Target, the ribonuclease VapC from Pseudomonadota: MLRYMLDTNICIALLKGRAQKLQNRCNEEAAGLCISSITLYELQTGVEKSRMRVKSQALLHALLANLPVTGFDEAAAVHSGEIRGHLEKQGTPIGPCDTLIAGHARSTGLIIVTDNEKEFRRVDGLIVENWLRV

Starting design, a 93-residue minibinder: KKKKKRNFAILSKINEFSEISNDDDTDEILSLIEKLLIKLDPKKVLKKLLKLILKKDDKTFKILAEIIFNILQAKDFDDEFFEMLEKAVKEKQ

The site was a largely helical surface of the target, with a hydrophobic patch formed by L14, L15, C26, L33, L59, A62, L63 and L67 and bordered by the polar Q23, N27, K55 and N66. The binder's first helix and the loop before it covered this patch, while its second helix ran along target residues V54 to A62. All structures and effects described here were predicted by computation, not measured. Each mutant was built on the baseline, the best design up to that point, and compared with it.

The first mutant, F8Y/L11F, changed two residues in the binder's first helix. F8 sat among target residues L14, C26, L33, L63 and L67, and L11 lay against L14, L15, L59, A62 and L63. Predicted affinity fell sharply, and the starting design remained the baseline. The complex could not be modelled reliably, so the new contacts were unknown. Tyrosine adds a polar hydroxyl and phenylalanine is bulkier than leucine, and either may have been hard to accommodate in the hydrophobic patch.

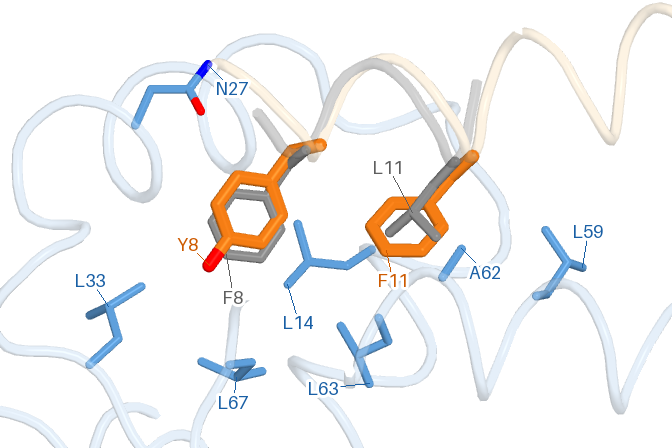
F8Y/L11F, with old side chains in gray, new ones in orange and target residues, including L14, L33, L59 and L63, in blue. The close-ups each come from a single predicted structure, whose polar contacts are dashed; the discussion ignores those that don't recur across predictions.

F8K/E34D replaced the same phenylalanine and shortened E34, which lay along target Q57 and A58 and hydrogen-bonded to H61. The result was a large fall in predicted affinity. D34 kept the glutamate's contacts, but K8 touched only target Q23, and binder L11 lost contact with target L14 and L15. The likelier cause was the exchange of a nonpolar ring for a charged chain that left the hydrophobic pocket unfilled, although neither mutation was tested alone.

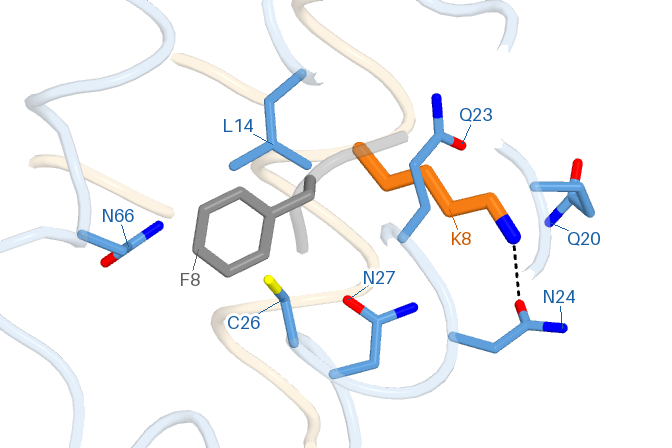
F8K, shown with target residues including L14, Q23, C26, N27 and N66.

K75R altered a lysine in the binder's fourth helix that rested against target A65. Predicted affinity fell, and the lysine was kept. The arginine carried the same charge and still reached A65, so the contacts did not explain the loss.

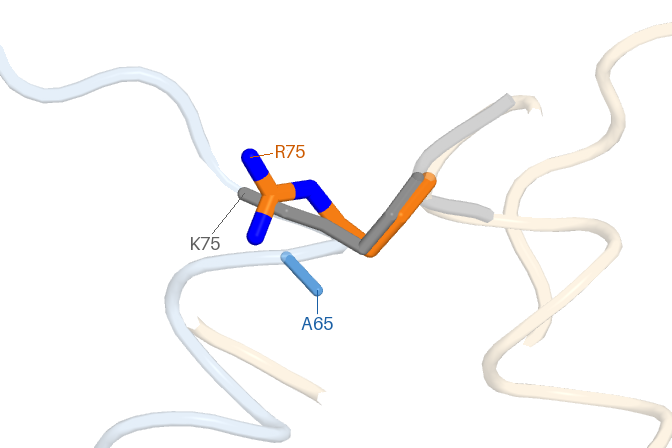
K75R beside target A65.

A9G removed the methyl group from a first-helix residue that only grazed target Q23. Predicted affinity rose, and this mutant became the baseline. G9 made light contact with both Q23 and N27 of the target. Glycine usually costs a helix some stability, but here the absence of a side chain may have let the helix settle closer to the target.

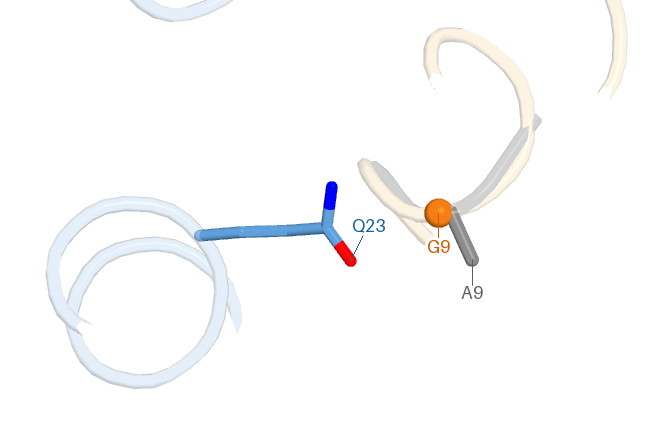
A9G beside target Q23.

E19A/L37I combined a mutation at E19, which made no lasting contact with the target, with one at L37, which lay against target H61 and A62 from the second helix. Predicted affinity dropped steeply, and both were discarded. A19 stayed clear of the target and I37 touched the same residues as leucine, so the contacts offered no explanation. Isoleucine branches closer to the backbone and may have fitted less well, but a role for the lost glutamate could not be excluded.

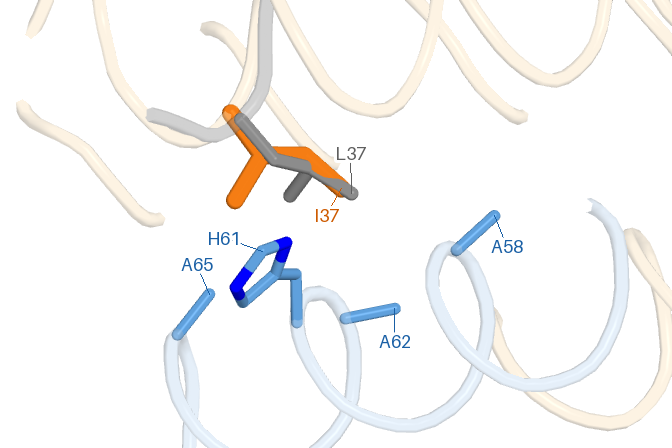
L37I with target A58, H61, A62 and A65.

In G9L/N15H, leucine replaced the glycine next to target Q23 and N27. Histidine replaced binder N15, which hydrogen-bonded to target K55 and the backbone of L15 and also touched L59. This pair lowered predicted affinity greatly. L9 had no consistent target contact, and H15 kept the backbone bond and touched K16 but lost the bond to K55. Binder F8 and L11 each gave up some packing, and S12 lost its bond to the backbone of target G17. This spread of losses suggested that one or both larger side chains had displaced the first helix.

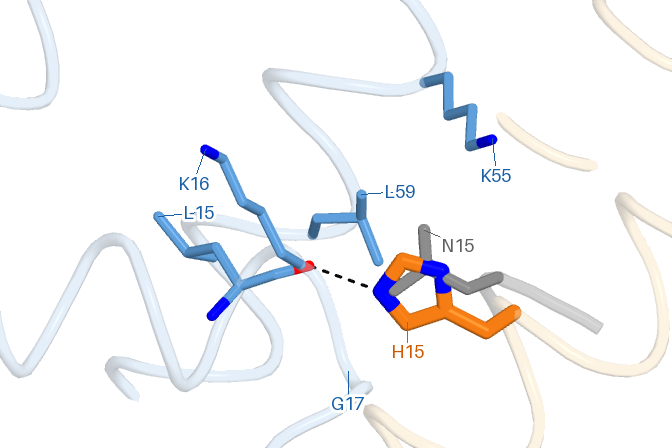
N15H with target L15, K16, G17, K55 and L59.

R6F/E34F put aromatic rings at two polar positions. R6, in the loop before the first helix, touched target A30 and N66 and hydrogen-bonded to the A30 backbone, while E34 bonded to target H61. A severe fall in predicted affinity followed. Both hydrogen bonds disappeared, as did those from binder N7 to target N66 and from binder S12 to target G17 and Q23. F34 stayed against Q57, A58 and H61, whereas F6 moved to C26 and L63, where it may have crowded binder F8. The added hydrophobic surface apparently did not make up for the lost polar contacts.

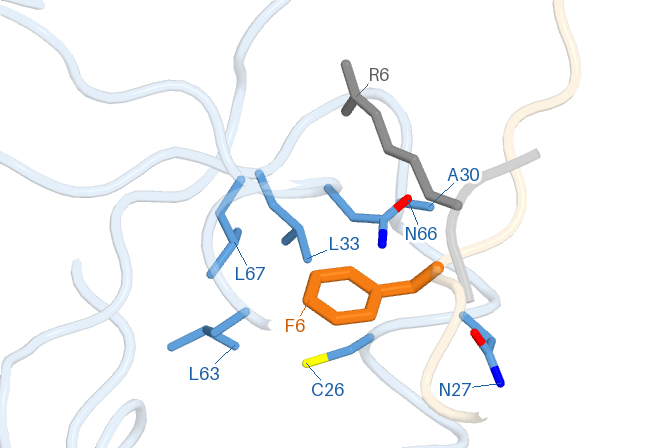
R6F with target residues including C26, A30, L63 and N66.

N7D/L40K changed two loop residues of the binder. N7 hydrogen-bonded through its backbone to target N66, and L40 had no regular contact with the target. Predicted affinity rose, and both mutations joined A9G in the baseline. D7 kept the backbone bond and added a hydrogen bond to target N27, while K40 remained off the interface. A carboxylate is a good acceptor for an asparagine's amide, making the new bond a plausible source of the gain, though K40 may also have contributed.

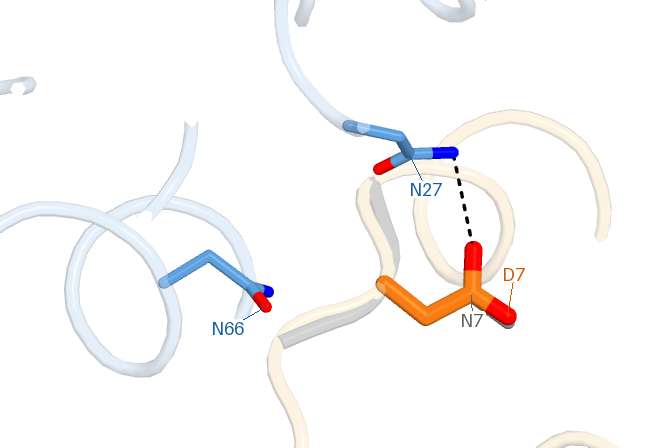
N7D with target N27 and N66.

D7N/K75R restored asparagine in place of the aspartate bonded to target N27, and again substituted the lysine next to target A65. Predicted affinity fell, so the baseline stood. N7 kept only its backbone bond to N66, and R75 no longer stayed in contact with the target. The result was consistent with a useful bond from D7, but K75R had been unfavorable by itself and could have accounted for the fall.

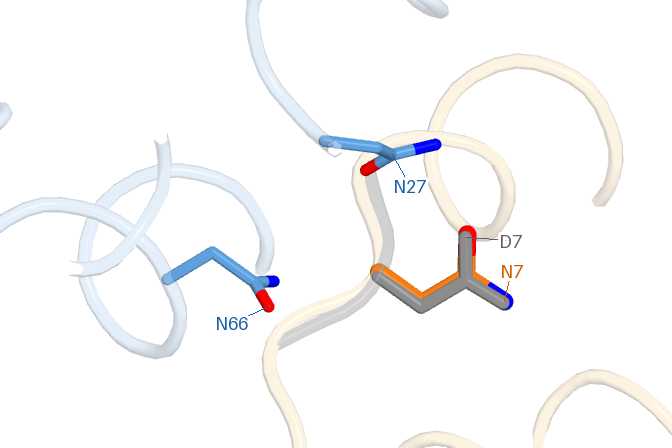
D7N with target N27 and N66.

S21D introduced a negative charge in the loop after the binder's first helix, where the serine did not engage the target. Predicted affinity was essentially unchanged, and the mutation was not adopted. The aspartate also made no lasting contact, probably lying too far from the target to matter.

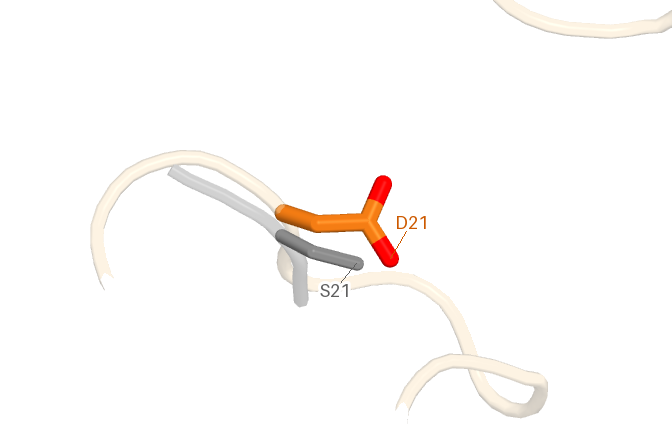
S21D, with no target residue near enough to be drawn.

I10V shortened a first-helix side chain that rested on target A62. It made little difference to predicted affinity, and isoleucine was retained. Valine only brushed A62 and N66, which suggested that close packing at this position contributed little.

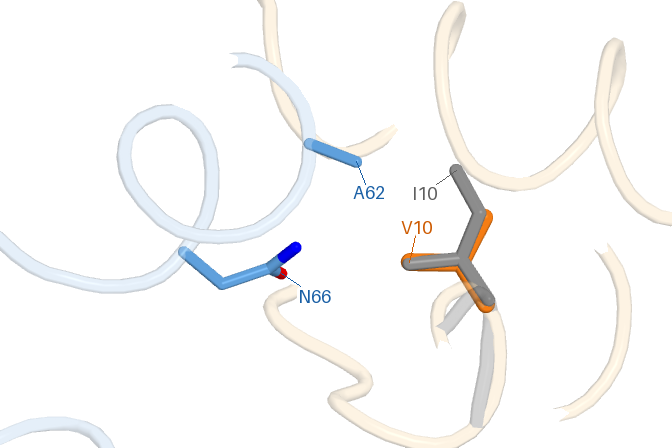
I10V with target A62 and N66.

D27M exchanged an aspartate in the binder's second helix, adjacent to target V54, for a flexible hydrophobic residue. Predicted affinity held level, leaving the baseline as it was. Methionine touched V54 as well and found no further partner. This contact at the edge of the site was perhaps too exposed to reward a nonpolar side chain.

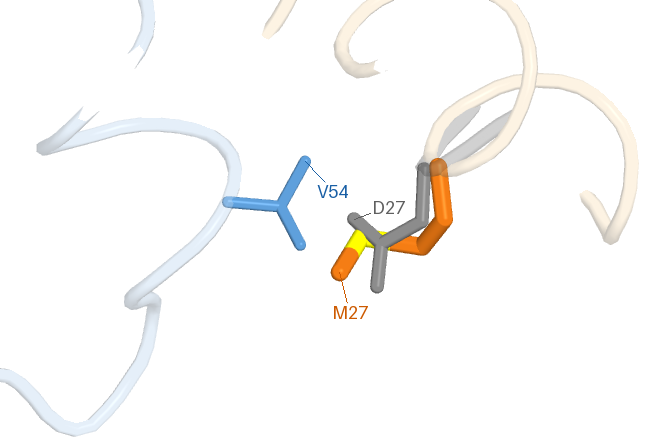
D27M beside target V54.

L37A/I38Q changed adjacent second-helix residues, of which L37 touched target H61 and A62 and I38 touched H61. Predicted affinity fell by a wide margin. A37 lost A62 and scarcely reached H61, and binder E34 lost contact with target A58. Q38 formed a hydrogen bond to H61, and binder R6 and A74 picked up target P68 and A65, respectively. These gains apparently could not offset the loss of hydrophobic packing around H61 and A62.

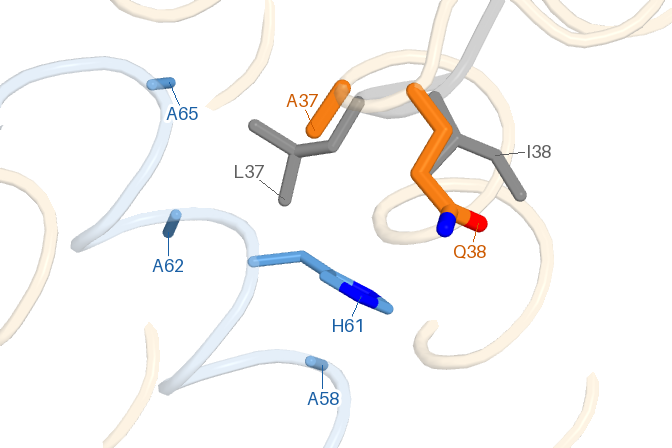
L37A/I38Q with target A58, H61, A62 and A65.

I38Q was then made alone, replacing the isoleucine beside target H61 while L37 stayed in place. There was no appreciable change in predicted affinity, and it was not carried forward. Glutamine lay against H61 without the hydrogen bond seen in the double mutant. With the neighboring leucine present, position 38 seemed not to need a hydrophobic side chain.

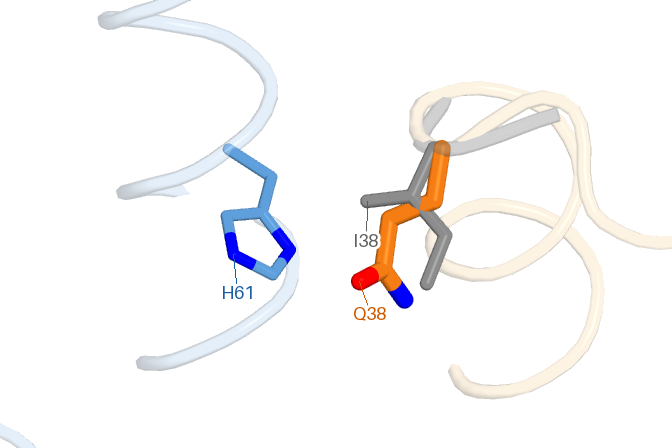
I38Q beside target H61.

K43P placed a proline in the binder's third helix, at a lysine that made no sustained target contact. Predicted affinity stayed about the same, and the baseline was kept. P43 was likewise off the interface, although binder R6 gained a contact with target P68. Proline often disrupts helices, but it is better tolerated near their beginning, which may have applied here.

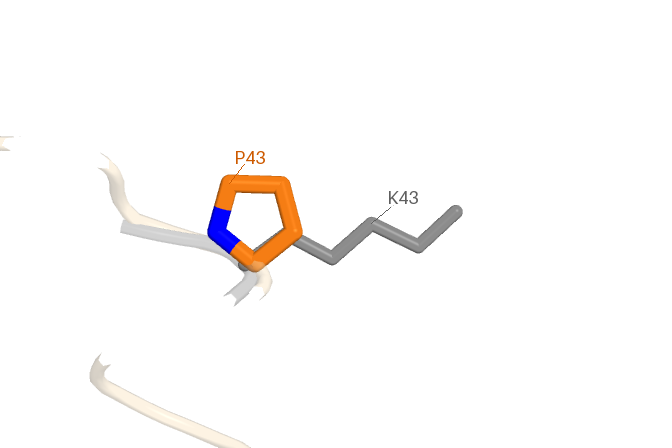
K43P, with no target residue close enough to appear.

L37A alone truncated the leucine that lay against target H61 and A62. Predicted affinity fell, though less steeply than with L37A/I38Q. Alanine kept H61 but lost A62, and binder E34 again lost target A58. New contacts from binder L30 to target A58 and from binder A74 to target A65 suggested a small shift in packing. The leucine probably filled a space that alanine could not, and its removal appeared to cost more when I38 was also replaced.

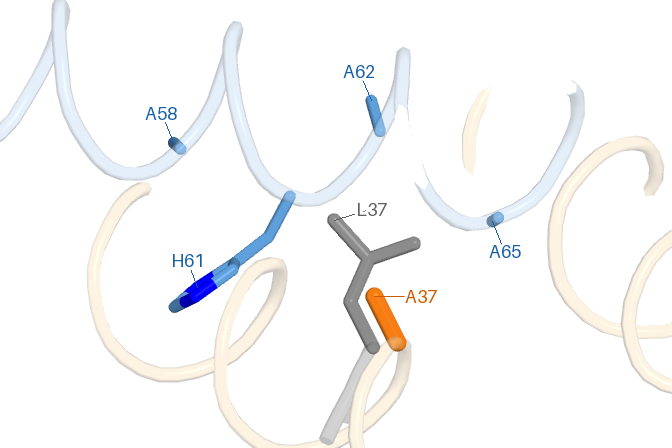
L37A with target A58, H61, A62 and A65.

F81Y added a hydroxyl to a phenylalanine in the binder's fifth helix that had no stable contact with the target. Predicted affinity neither rose nor fell noticeably, and the mutation was left out. The tyrosine also stayed away from the target, as expected for a conservative change outside the site.

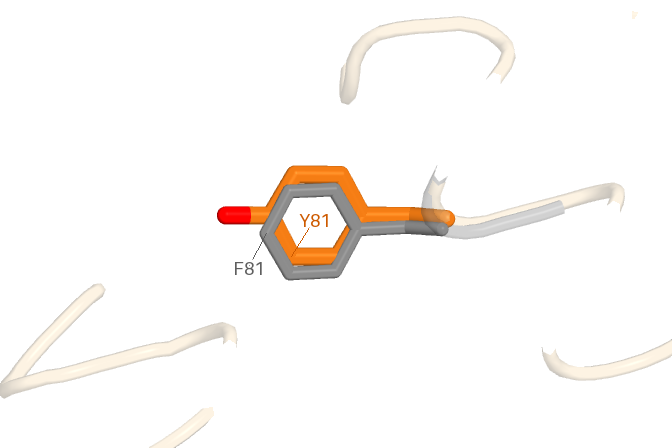
F81Y, with no target residue within drawing range.

The best design overall was N7D/A9G/L40K, which had a confidently modelled interface and higher predicted affinity than the starting design.

Its sequence was: KKKKKRDFGILSKINEFSEISNDDDTDEILSLIEKLLIKKDPKKVLKKLLKLILKKDDKTFKILAEIIFNILQAKDFDDEFFEMLEKAVKEKQ

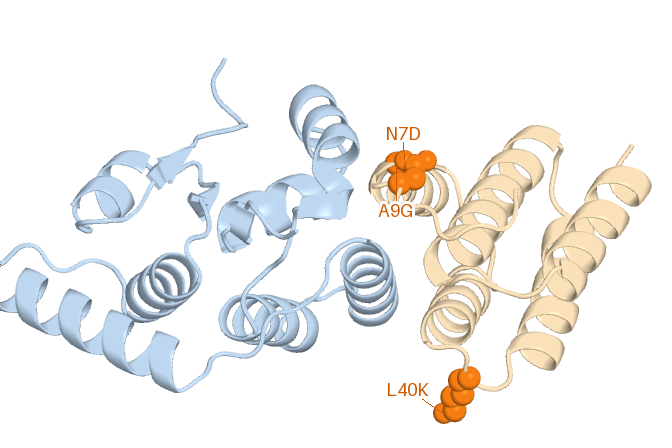
The final complex, with the target in pale blue, the binder in pale orange and the side chains that differ from the start as orange spheres.

Taken together, the predictions favored a binder that filled the target's hydrophobic patch with F8 and L11 and covered target H61 and A62 with L37. Around this core they favored polar binder residues with hydrogen-bond partners on the target: R6 with the A30 backbone, D7 with N27 and N66, S12 with G17 and Q23, N15 with K55 and the L15 and K16 backbone, and E34 with H61. Single mutations supported glycine over alanine at binder position 9, leucine over alanine at 37 and lysine over arginine at 75. The other preferences rested on paired mutations or modelled contacts and were less certain.

The changes to avoid, by these predictions, were polar or charged groups at binder position 8, added bulk at 9, 11 or 15, aromatic rings in place of R6 and E34, and a shorter or differently branched side chain at 37. Positions 10, 21, 27, 38, 43 and 81 each tolerated the one substitution tried there alone, without a gain in predicted affinity.